# Designing a minibinder against a DUF961 family protein

An exposed stretch of β-strands and loops poses a chemical problem: its polar groups are already satisfied by water, and a binder must compensate for the water it displaces. The site considered here, on a DUF961 family protein from Staphylococcaceae, mixes such groups with aromatic and charged side chains. All structures and binding effects described below are computed, and none has been measured.

Target sequence: MKPVLDIEKTLGELNFMGVDEKYKYENGERTNQVQYAYKLSSREQGEQITVKTPNKVEMDYLQKCELVNADCNIYVQSNGNFSTVAYSFSAEDIKPIGVKTEVKQPGK

Starting binder, 70 residues: SDIADLYKAMYEQFKKLLEEYKEKNGGGVSEEEAEKLAVKFLSKYKDQLDDNDFNIFMDVFIDYVKRVLS

Predicted complex (target, then binder):
């Protein structure tokens, strides 16, 4: 069981930098299935991260967003004088925050 | 763990491959070329990786290529 990690709180505010299409691989071979690699800036990390999602979401450059059901796989190995780290972020969905979505009046 | 040891071995070999590639071709690779380099390398390990790990390492190694060859 991996540690409990609230990736959304850990990464803090995320801003959209770009998106690329990536092919999913099965048995070492490329399939026709496309995943979307979102390049996001993280204020808390001070760096850009990449998060894969199954669906594309339209966003403007630097638009704030949040991840839905994010996950991270981390592999760390030490080799005497240094460590190597590999991690991959994924999410079920990505939601823009503060977009030009009309404010809905709540039905009371 | 076995997967962490495998990652270490793959990382060290891939690093050497990219250093040689950079010496011969210089920097500046497209996303497509980065993917080709990663899949060609990782295919040698496909019997040791399930599909989930294979795709994770594809992501990791593509990003590594873009950092090293940018």
């Amino acid at each position: 069981m991996k540690p409990v990690l609230d990736i959304e709180k850990t990464l803090g505010e995320l801003n959209f930098m770009g998106v690329d299409e990536k092919y999913k691989y099965e048995n070492g071979e490329r399939t026709n299935q496309v995943q979307y690699a979102y390049k996001l800036s993280s204020r808390e990390q001070g760096e850009q991260i990449t998060v894969k999602t199954p669906n594309k979401v339209e966003m403007d450059y630097l638009q704030k967003c949040e991840l839905v059901n994010a996950d991270c796989n981390i592999y760390v190995q030490s080799n005497g004088n240094f460590s190597t780290v590999a991690y991959s972020f994924s999410a079920e969905d990505i939601k823009p925050i503060g977009v030009k979505t009309e404010v809905k009046q709540p039905g009371k | 763990s076995d997967i962490a040891d495998l990652y270490k071995a793959m990382y060290e070999q891939f690093k050497k491959l990219l250093e040689e590639y950079k010496e011969k071709n210089g920097g500046g690779v497209s996303e497509e070329e980065a993917e080709k380099l990663a899949v060609k390398f990782l295919s040698k390990y496909k019997d040791q990786l399930d599909d989930n790990d294979f795709n994770i390492f594809m992501d990791v190694f593509i990003d590594y290529v873009k950092r090293v060859l940018s």

In the starting model, binder helix 1 lies against the target segment running from Tyr75 to Ala86. Helix 2 meets the target loop around Tyr25, and helix 3 spans both regions. Each mutant is made from the current lead, the best design so far, beginning with this one.

## Asparagine 55 to serine

The predicted effect of this change is strongly unfavorable for binding. Binder Asn55, in helix 3, rests against target Tyr25 and hydrogen-bonds to its backbone. With serine, no reliable complex is obtained, perhaps because the shorter side chain cannot reach that backbone.

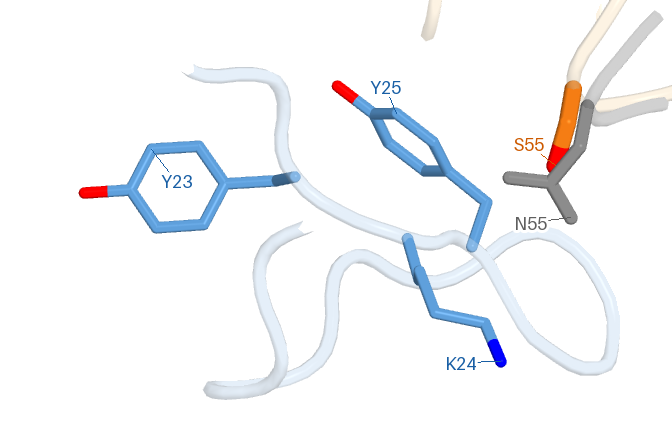
Asparagine 55 to serine, with the old side chain in gray, the new one in orange, and target Tyr23, Lys24 and Tyr25 in blue. Each close-up shows one of several predicted models, with close polar atoms joined by dashes; only those that persist from model to model count as bonds in the text.

## Tyrosine 7 to leucine, aspartate 51 to asparagine, phenylalanine 57 to tryptophan, methionine 58 to phenylalanine

Together these changes push predicted binding sharply downward, leaving the binder's placement uncertain. In the current lead, binder Tyr7 touches target Thr84 and Ala86, binder Phe57 touches target Tyr75, and binder Asp51 and Met58 engage the target loop. Both regions are disturbed at once, so no single change can be blamed.

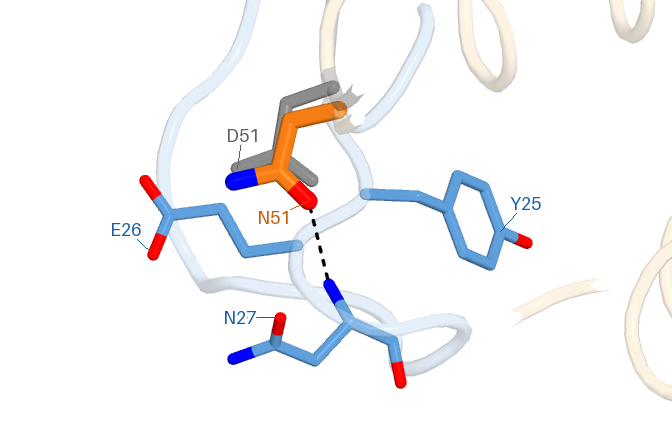
Aspartate 51 to asparagine, with target Tyr25, Glu26 and Asn27.

## Methionine 58 to arginine

This mutant is predicted to underperform the current lead. Arginine preserves methionine's contact with target Tyr25 and adds a hydrogen bond to the backbone of target Tyr23. However, it also brings a positive charge close to target Lys52, and that repulsion may outweigh the new bond.

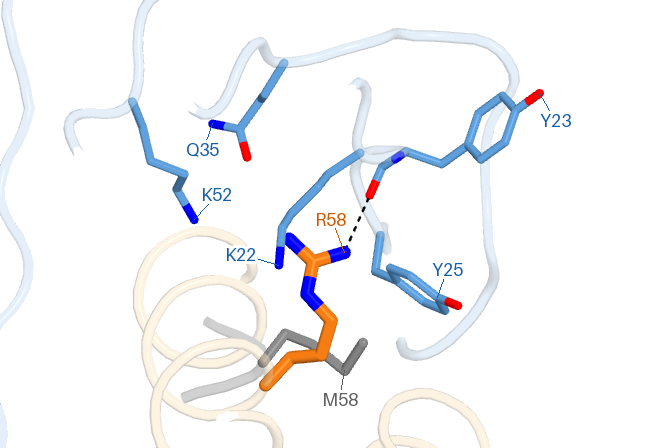
Methionine 58 to arginine, with target Tyr23, Tyr25 and Lys52.

## Phenylalanine 54 to serine

The computed effect is highly unfavorable. Binder Phe54 lies against target Tyr25 and Gly28, where glycine's lack of a side chain lets a ring approach the backbone. Serine removes most of this nonpolar surface, which probably explains why the mutant cannot be placed with confidence.

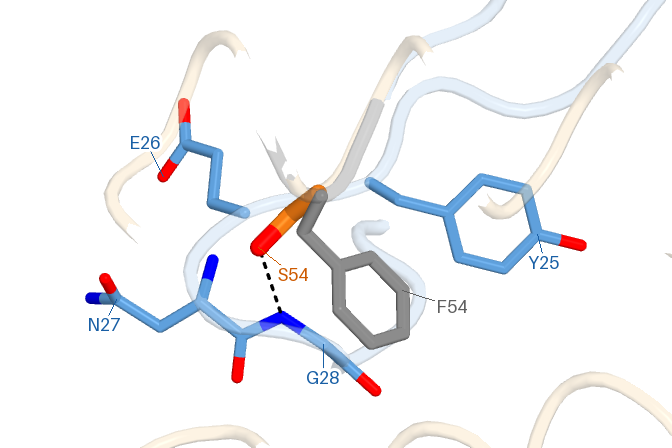
Phenylalanine 54 to serine, with the target loop from Tyr25 to Gly28.

## Phenylalanine 54 to histidine

Histidine also drives predicted binding far downward, with no dependable bound arrangement. It offers target Tyr25 and Gly28 a flat ring, but one smaller and more polar than phenylalanine's. Aromatic character alone appears insufficient.

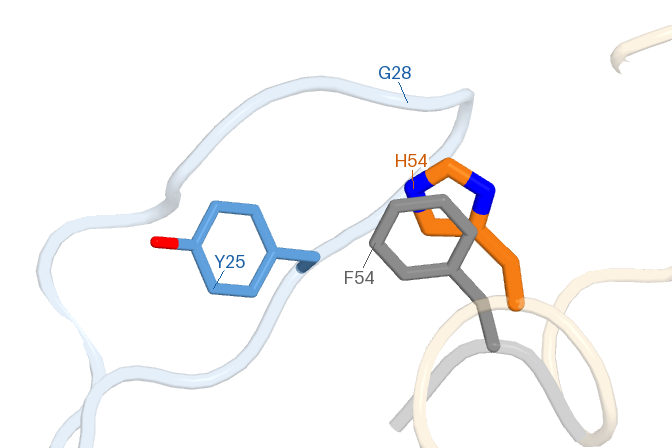
Phenylalanine 54 to histidine, with target Tyr25 and Gly28.

## Aspartate 5 to glutamate, glutamate 35 to histidine, phenylalanine 54 to isoleucine, isoleucine 56 to methionine

The modelled binder falls far short of the current lead, and its position is unresolved. Before the changes, binder Asp5 has no persistent partner, binder Glu35 hydrogen-bonds to target Tyr25, and binder Ile56 touches target Asn73 and Ser88. Losing binder Phe54 is a plausible cause, given the two preceding mutants, but is not isolated here.

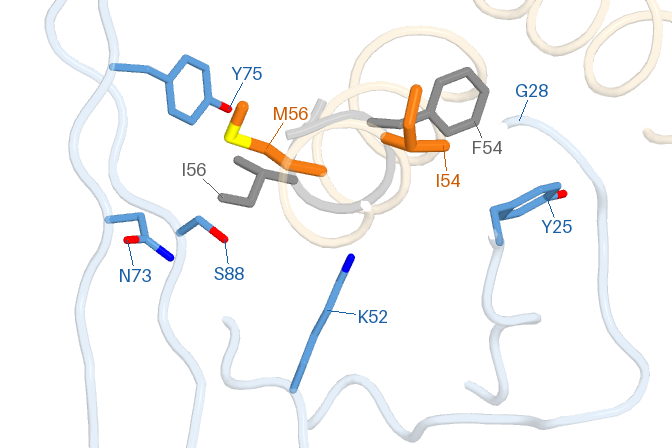
Isoleucine 56 to methionine and phenylalanine 54 to isoleucine, with target Tyr25, Gly28, Asn73 and Ser88.

## Lysine 8 to arginine

The predicted effect is roughly neutral, and lysine stays. Arginine lies against target Gln77 and Asn79 as lysine does, but lacks the hydrogen bond to the latter. That bond seems to contribute little, as is common where water can substitute.

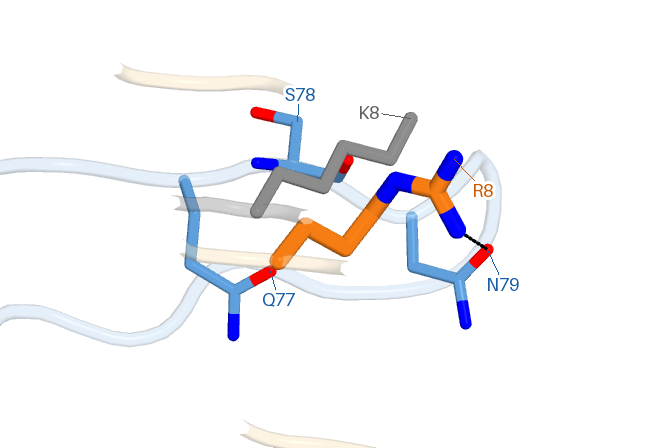
Lysine 8 to arginine, with target Gln77, Ser78 and Asn79.

## Asparagine 55 to valine

This change sends expected binding steeply downward and yields no trustworthy complex. Valine's side chain cannot replace the hydrogen bond to the backbone of target Tyr25, and its branching suits a helix poorly. Taken with the serine mutant, this suggests that the position needs both polarity and reach.

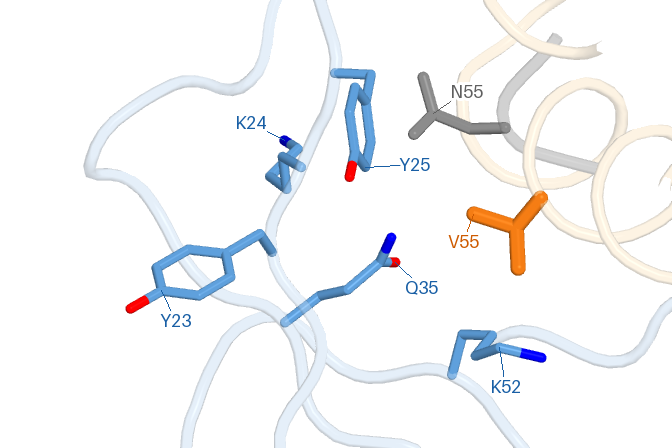
Asparagine 55 to valine, with target Tyr23, Lys24 and Tyr25.

## Lysine 46 to glutamate, asparagine 55 to aspartate, aspartate 59 to glutamate, lysine 66 to tyrosine

This mutant is computed to underperform the current lead by a wide margin, without a well-defined binding position. It removes a possible repulsion between binder Lys66 and target Lys39, but alters binder Lys46, which touches target Gly28, and binder Asp59, which forms a salt bridge with target Lys52. Aspartate at binder position 55 also lacks asparagine's hydrogen-bond donor, one possible cause among several.

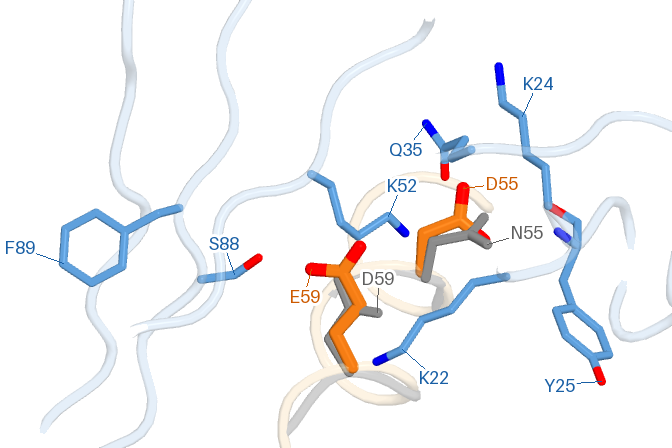
Aspartate 59 to glutamate and asparagine 55 to aspartate, overlaid on the earlier design's pose, with target Tyr25 and Lys52.

## Valine 60 to isoleucine

The predicted effect is favorable, and this mutant becomes the current lead. Valine touches only target Ala86, whereas isoleucine, one carbon larger, also reaches target Tyr75 and Ser88. It probably fills spare room against the strands. Helix 1 loses some packing, including that of binder Ile3 against target Tyr75, while binder Tyr7 gains a hydrogen bond to target Gln77.

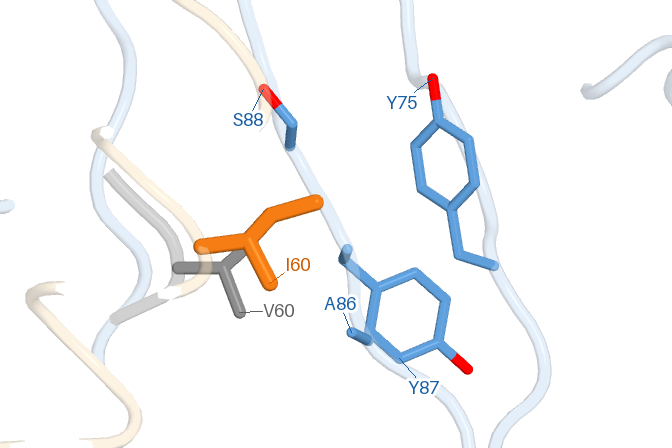
Valine 60 to isoleucine, with target Tyr75, Ala86 and Ser88.

## Isoleucine 60 to alanine

Trimming the side chain pushes predicted binding downward. Alanine keeps none of isoleucine's steady contacts; binder Tyr7 also loses target Gln77, and binder Phe57 loses target Tyr75. Nonpolar bulk here appears to support the surrounding interface, and isoleucine is retained.

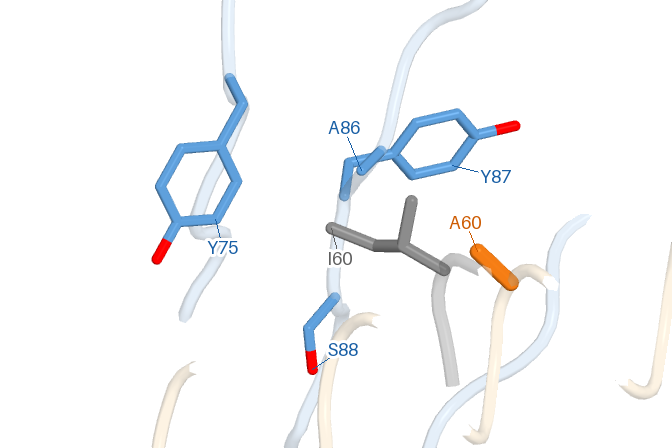
Isoleucine 60 to alanine, with target Tyr75, Ala86 and Ser88.

## Asparagine 25 to tyrosine

The binder is predicted to outperform the current lead, and the change is carried forward. This position in binder helix 1, distinct from target Tyr25, makes no lasting target contact with either side chain. A hydrogen bond appears elsewhere, between binder Tyr11 and target Asn79, but the local contacts do not explain the gain.

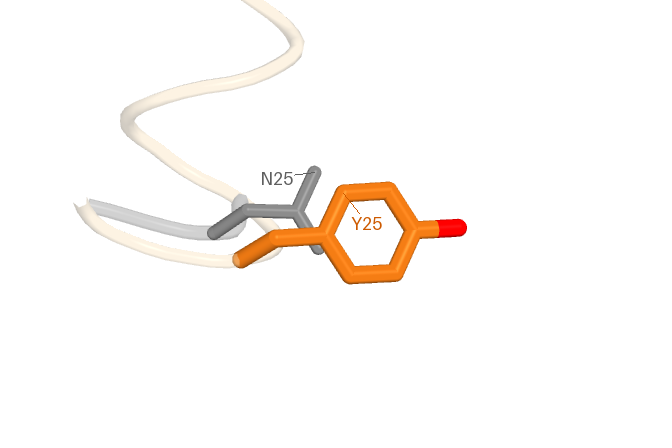
Asparagine 25 to tyrosine on the binder, with no target residue near enough to draw.

## Glutamate 12 to lysine, glutamate 31 to glutamine, aspartate 51 to phenylalanine, phenylalanine 54 to leucine

The combined effect is predicted to be very unfavorable, and no convincing complex emerges. Binder Glu12 only grazes target Ser78, but binder Glu31 forms a salt bridge with target Lys22, and binder Asp51 hydrogen-bonds to the backbone of target Asn27. The mutant gives up both of these last two carboxylates and the ring of binder Phe54, so their costs cannot be separated.

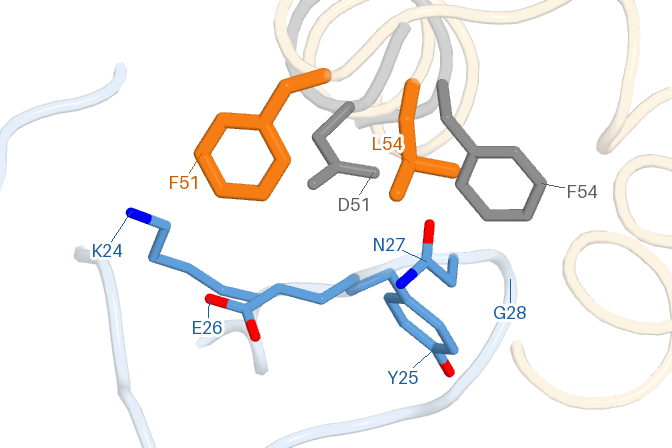
Aspartate 51 to phenylalanine and phenylalanine 54 to leucine, overlaid on the earlier design's pose, with target Lys24 through Gly28.

## Alanine 4 to asparagine

This change moves computed binding downward and is not kept. Alanine has no stable target contact, whereas asparagine touches target Val76 and hydrogen-bonds to its backbone. Elsewhere, binder Ile56 gains contact with target Asn73, but binder Tyr11 loses its bond to target Asn79. The new bond may fit poorly with the rest of helix 1.

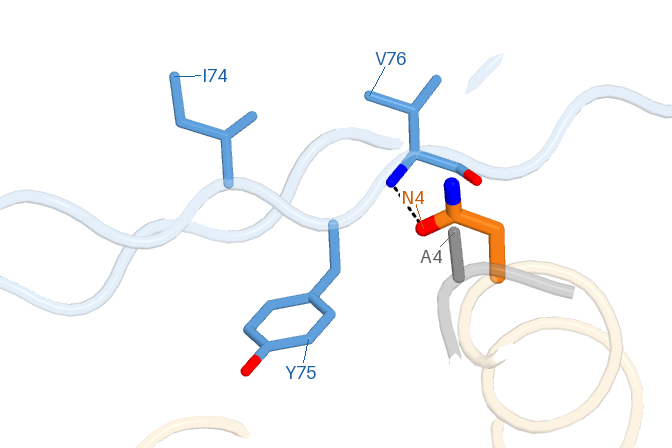
Alanine 4 to asparagine, with target Ile74, Tyr75 and Val76.

## Alanine 4 to asparagine, lysine 8 to serine, tyrosine 11 to methionine, isoleucine 56 to asparagine

This mutant outperforms the current lead in the prediction, and all four changes are adopted. Binder Asn4 again bonds to the backbone of target Val76. Where lysine merely touched that valine, binder Ser8 hydrogen-bonds to the backbones of target Val76 and Ser78. Binder Met11 keeps tyrosine's contact with target Gln77 but gives up target Asn79. In helix 3, binder Asn56 retains isoleucine's packing against target Tyr75 and adds hydrogen bonds to it and to target Ser88, while binder Asp53 regains a bond to the same tyrosine.

A change that is unfavorable alone can thus belong to a favorable set. Smaller side chains at binder positions 8 and 11 may let the helix settle against the strand, although no one change can be credited.

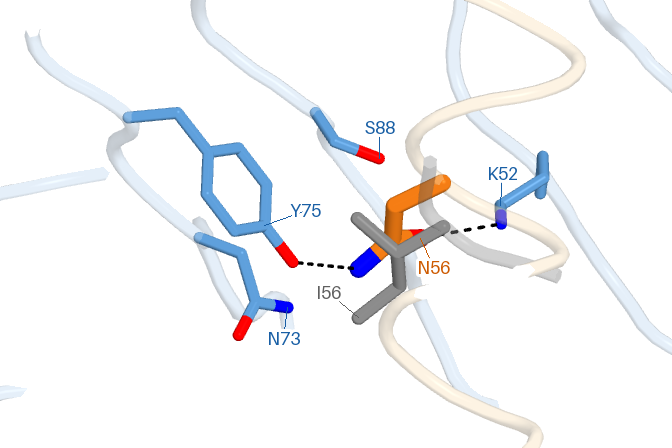
Isoleucine 56 to asparagine, with target Asn73, Tyr75 and Ser88.

## Glutamine 48 to phenylalanine

The modelled effect is about neutral, so glutamine remains. Neither side chain at this helix 2 position engages the target steadily. The salt bridge between binder Glu31 and target Lys22 disappears, which suggests that it is dispensable.

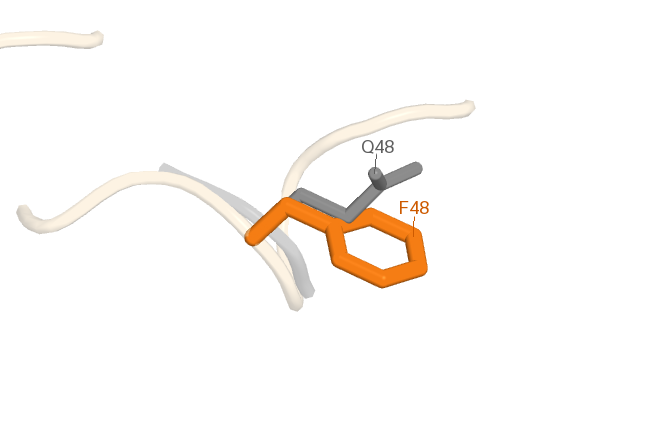
Glutamine 48 to phenylalanine, with no target residue near enough to draw.

## Glutamate 35 to glycine, aspartate 53 to proline, phenylalanine 57 to isoleucine, isoleucine 62 to methionine

These changes push predicted binding far downward and leave the bound geometry in doubt. They remove the hydrogen bonds from binder Glu35 to target Tyr25 and from binder Asp53 to target Tyr75, along with the ring of binder Phe57. Binder Ile62 only brushes target Lys22. Glycine and proline also tend to destabilize helices, so the fold itself may suffer.

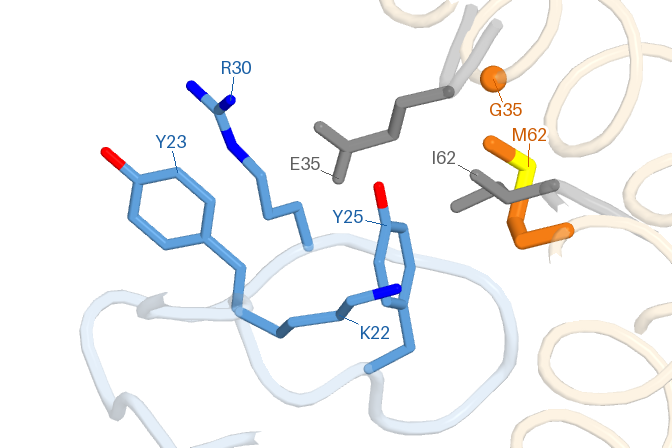
Glutamate 35 to glycine and isoleucine 62 to methionine, overlaid on the earlier design's pose, with target Lys22 and Tyr25.

## Tyrosine 7 to valine

The binder is expected to underperform the current lead severely. Binder Tyr7 spans target Tyr75, Val76 and Gln77, while valine reaches only the first. Binder Ser8 also loses its bond to the backbone of target Val76, and binder Glu31 approaches the like charge of target Asp20. Helix 3 gains some packing, but the large ring seems important for seating helix 1.

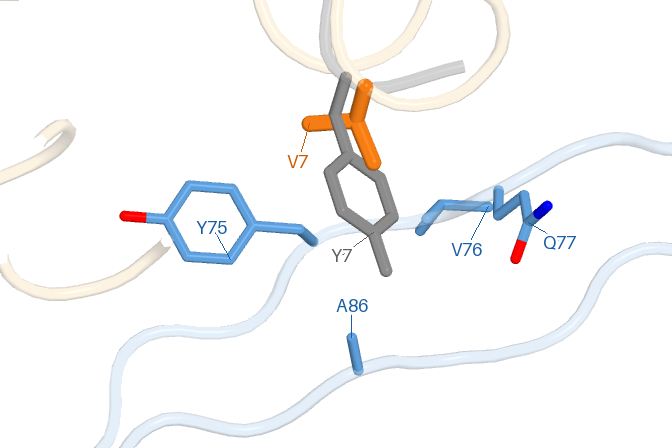
Tyrosine 7 to valine, with target Tyr75, Val76, Gln77 and Ala86.

## Glutamate 35 to valine

The predicted effect is unfavorable, and glutamate stays. Valine cannot reproduce its hydrogen bond to target Tyr25 and scarcely reaches that residue. Nearby contacts rearrange: binder Lys46 leaves target Asn27 and Gly28, and binder Val39 and Ser43 meet that glycine instead. These replacements apparently do not make up the loss.

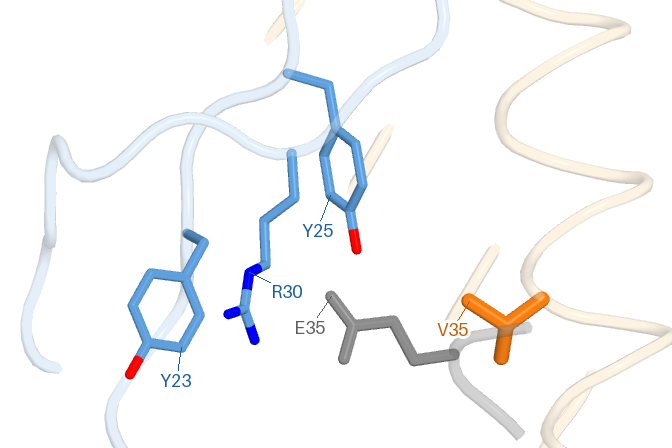
Glutamate 35 to valine, with target Tyr23, Tyr25 and Arg30.

## The resulting design and what the target favors

The best design combines valine 60 to isoleucine and asparagine 25 to tyrosine with the joint changes of alanine 4 to asparagine, lysine 8 to serine, tyrosine 11 to methionine and isoleucine 56 to asparagine. It is predicted to bind far better than the starting design, with a confidently modelled interface.

Final sequence: SDINDLYSAMMEQFKKLLEEYKEKYGGGVSEEEAEKLAVKFLSKYKDQLDDNDFNNFMDIFIDYVKRVLS

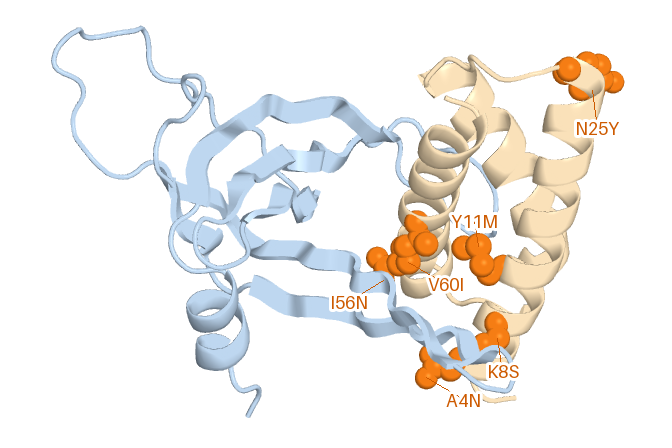
The whole final complex, with the target in pale blue, the binder in pale orange, and side chains that differ from the start as orange spheres.

The predictions favor a binder that holds two regions at once. At the loop around target Tyr25, they favor a nonpolar aromatic ring at binder position 54, an amide that reaches the backbone at 55, a hydrogen-bonding glutamate at 35, and uncharged methionine over arginine at 58. Binder Asp51 and Asp59 add polar contacts, though neither is tested alone.

Along the strands around target Tyr75, they favor a broad ring at binder position 7 and isoleucine's bulk at 60. Binder Asn4, Ser8, Met11 and Asn56 are favored as a set that bonds to the target's exposed backbone and hydroxyl groups. Tyrosine at binder position 25 is also preferred, for reasons that remain unclear.

The predictions argue against shrinking binder residues 7, 54 or 60, replacing the amide at 55, or placing positive charge beside target Lys52. They also caution against adding a hydrogen bond without checking what the neighboring contacts lose.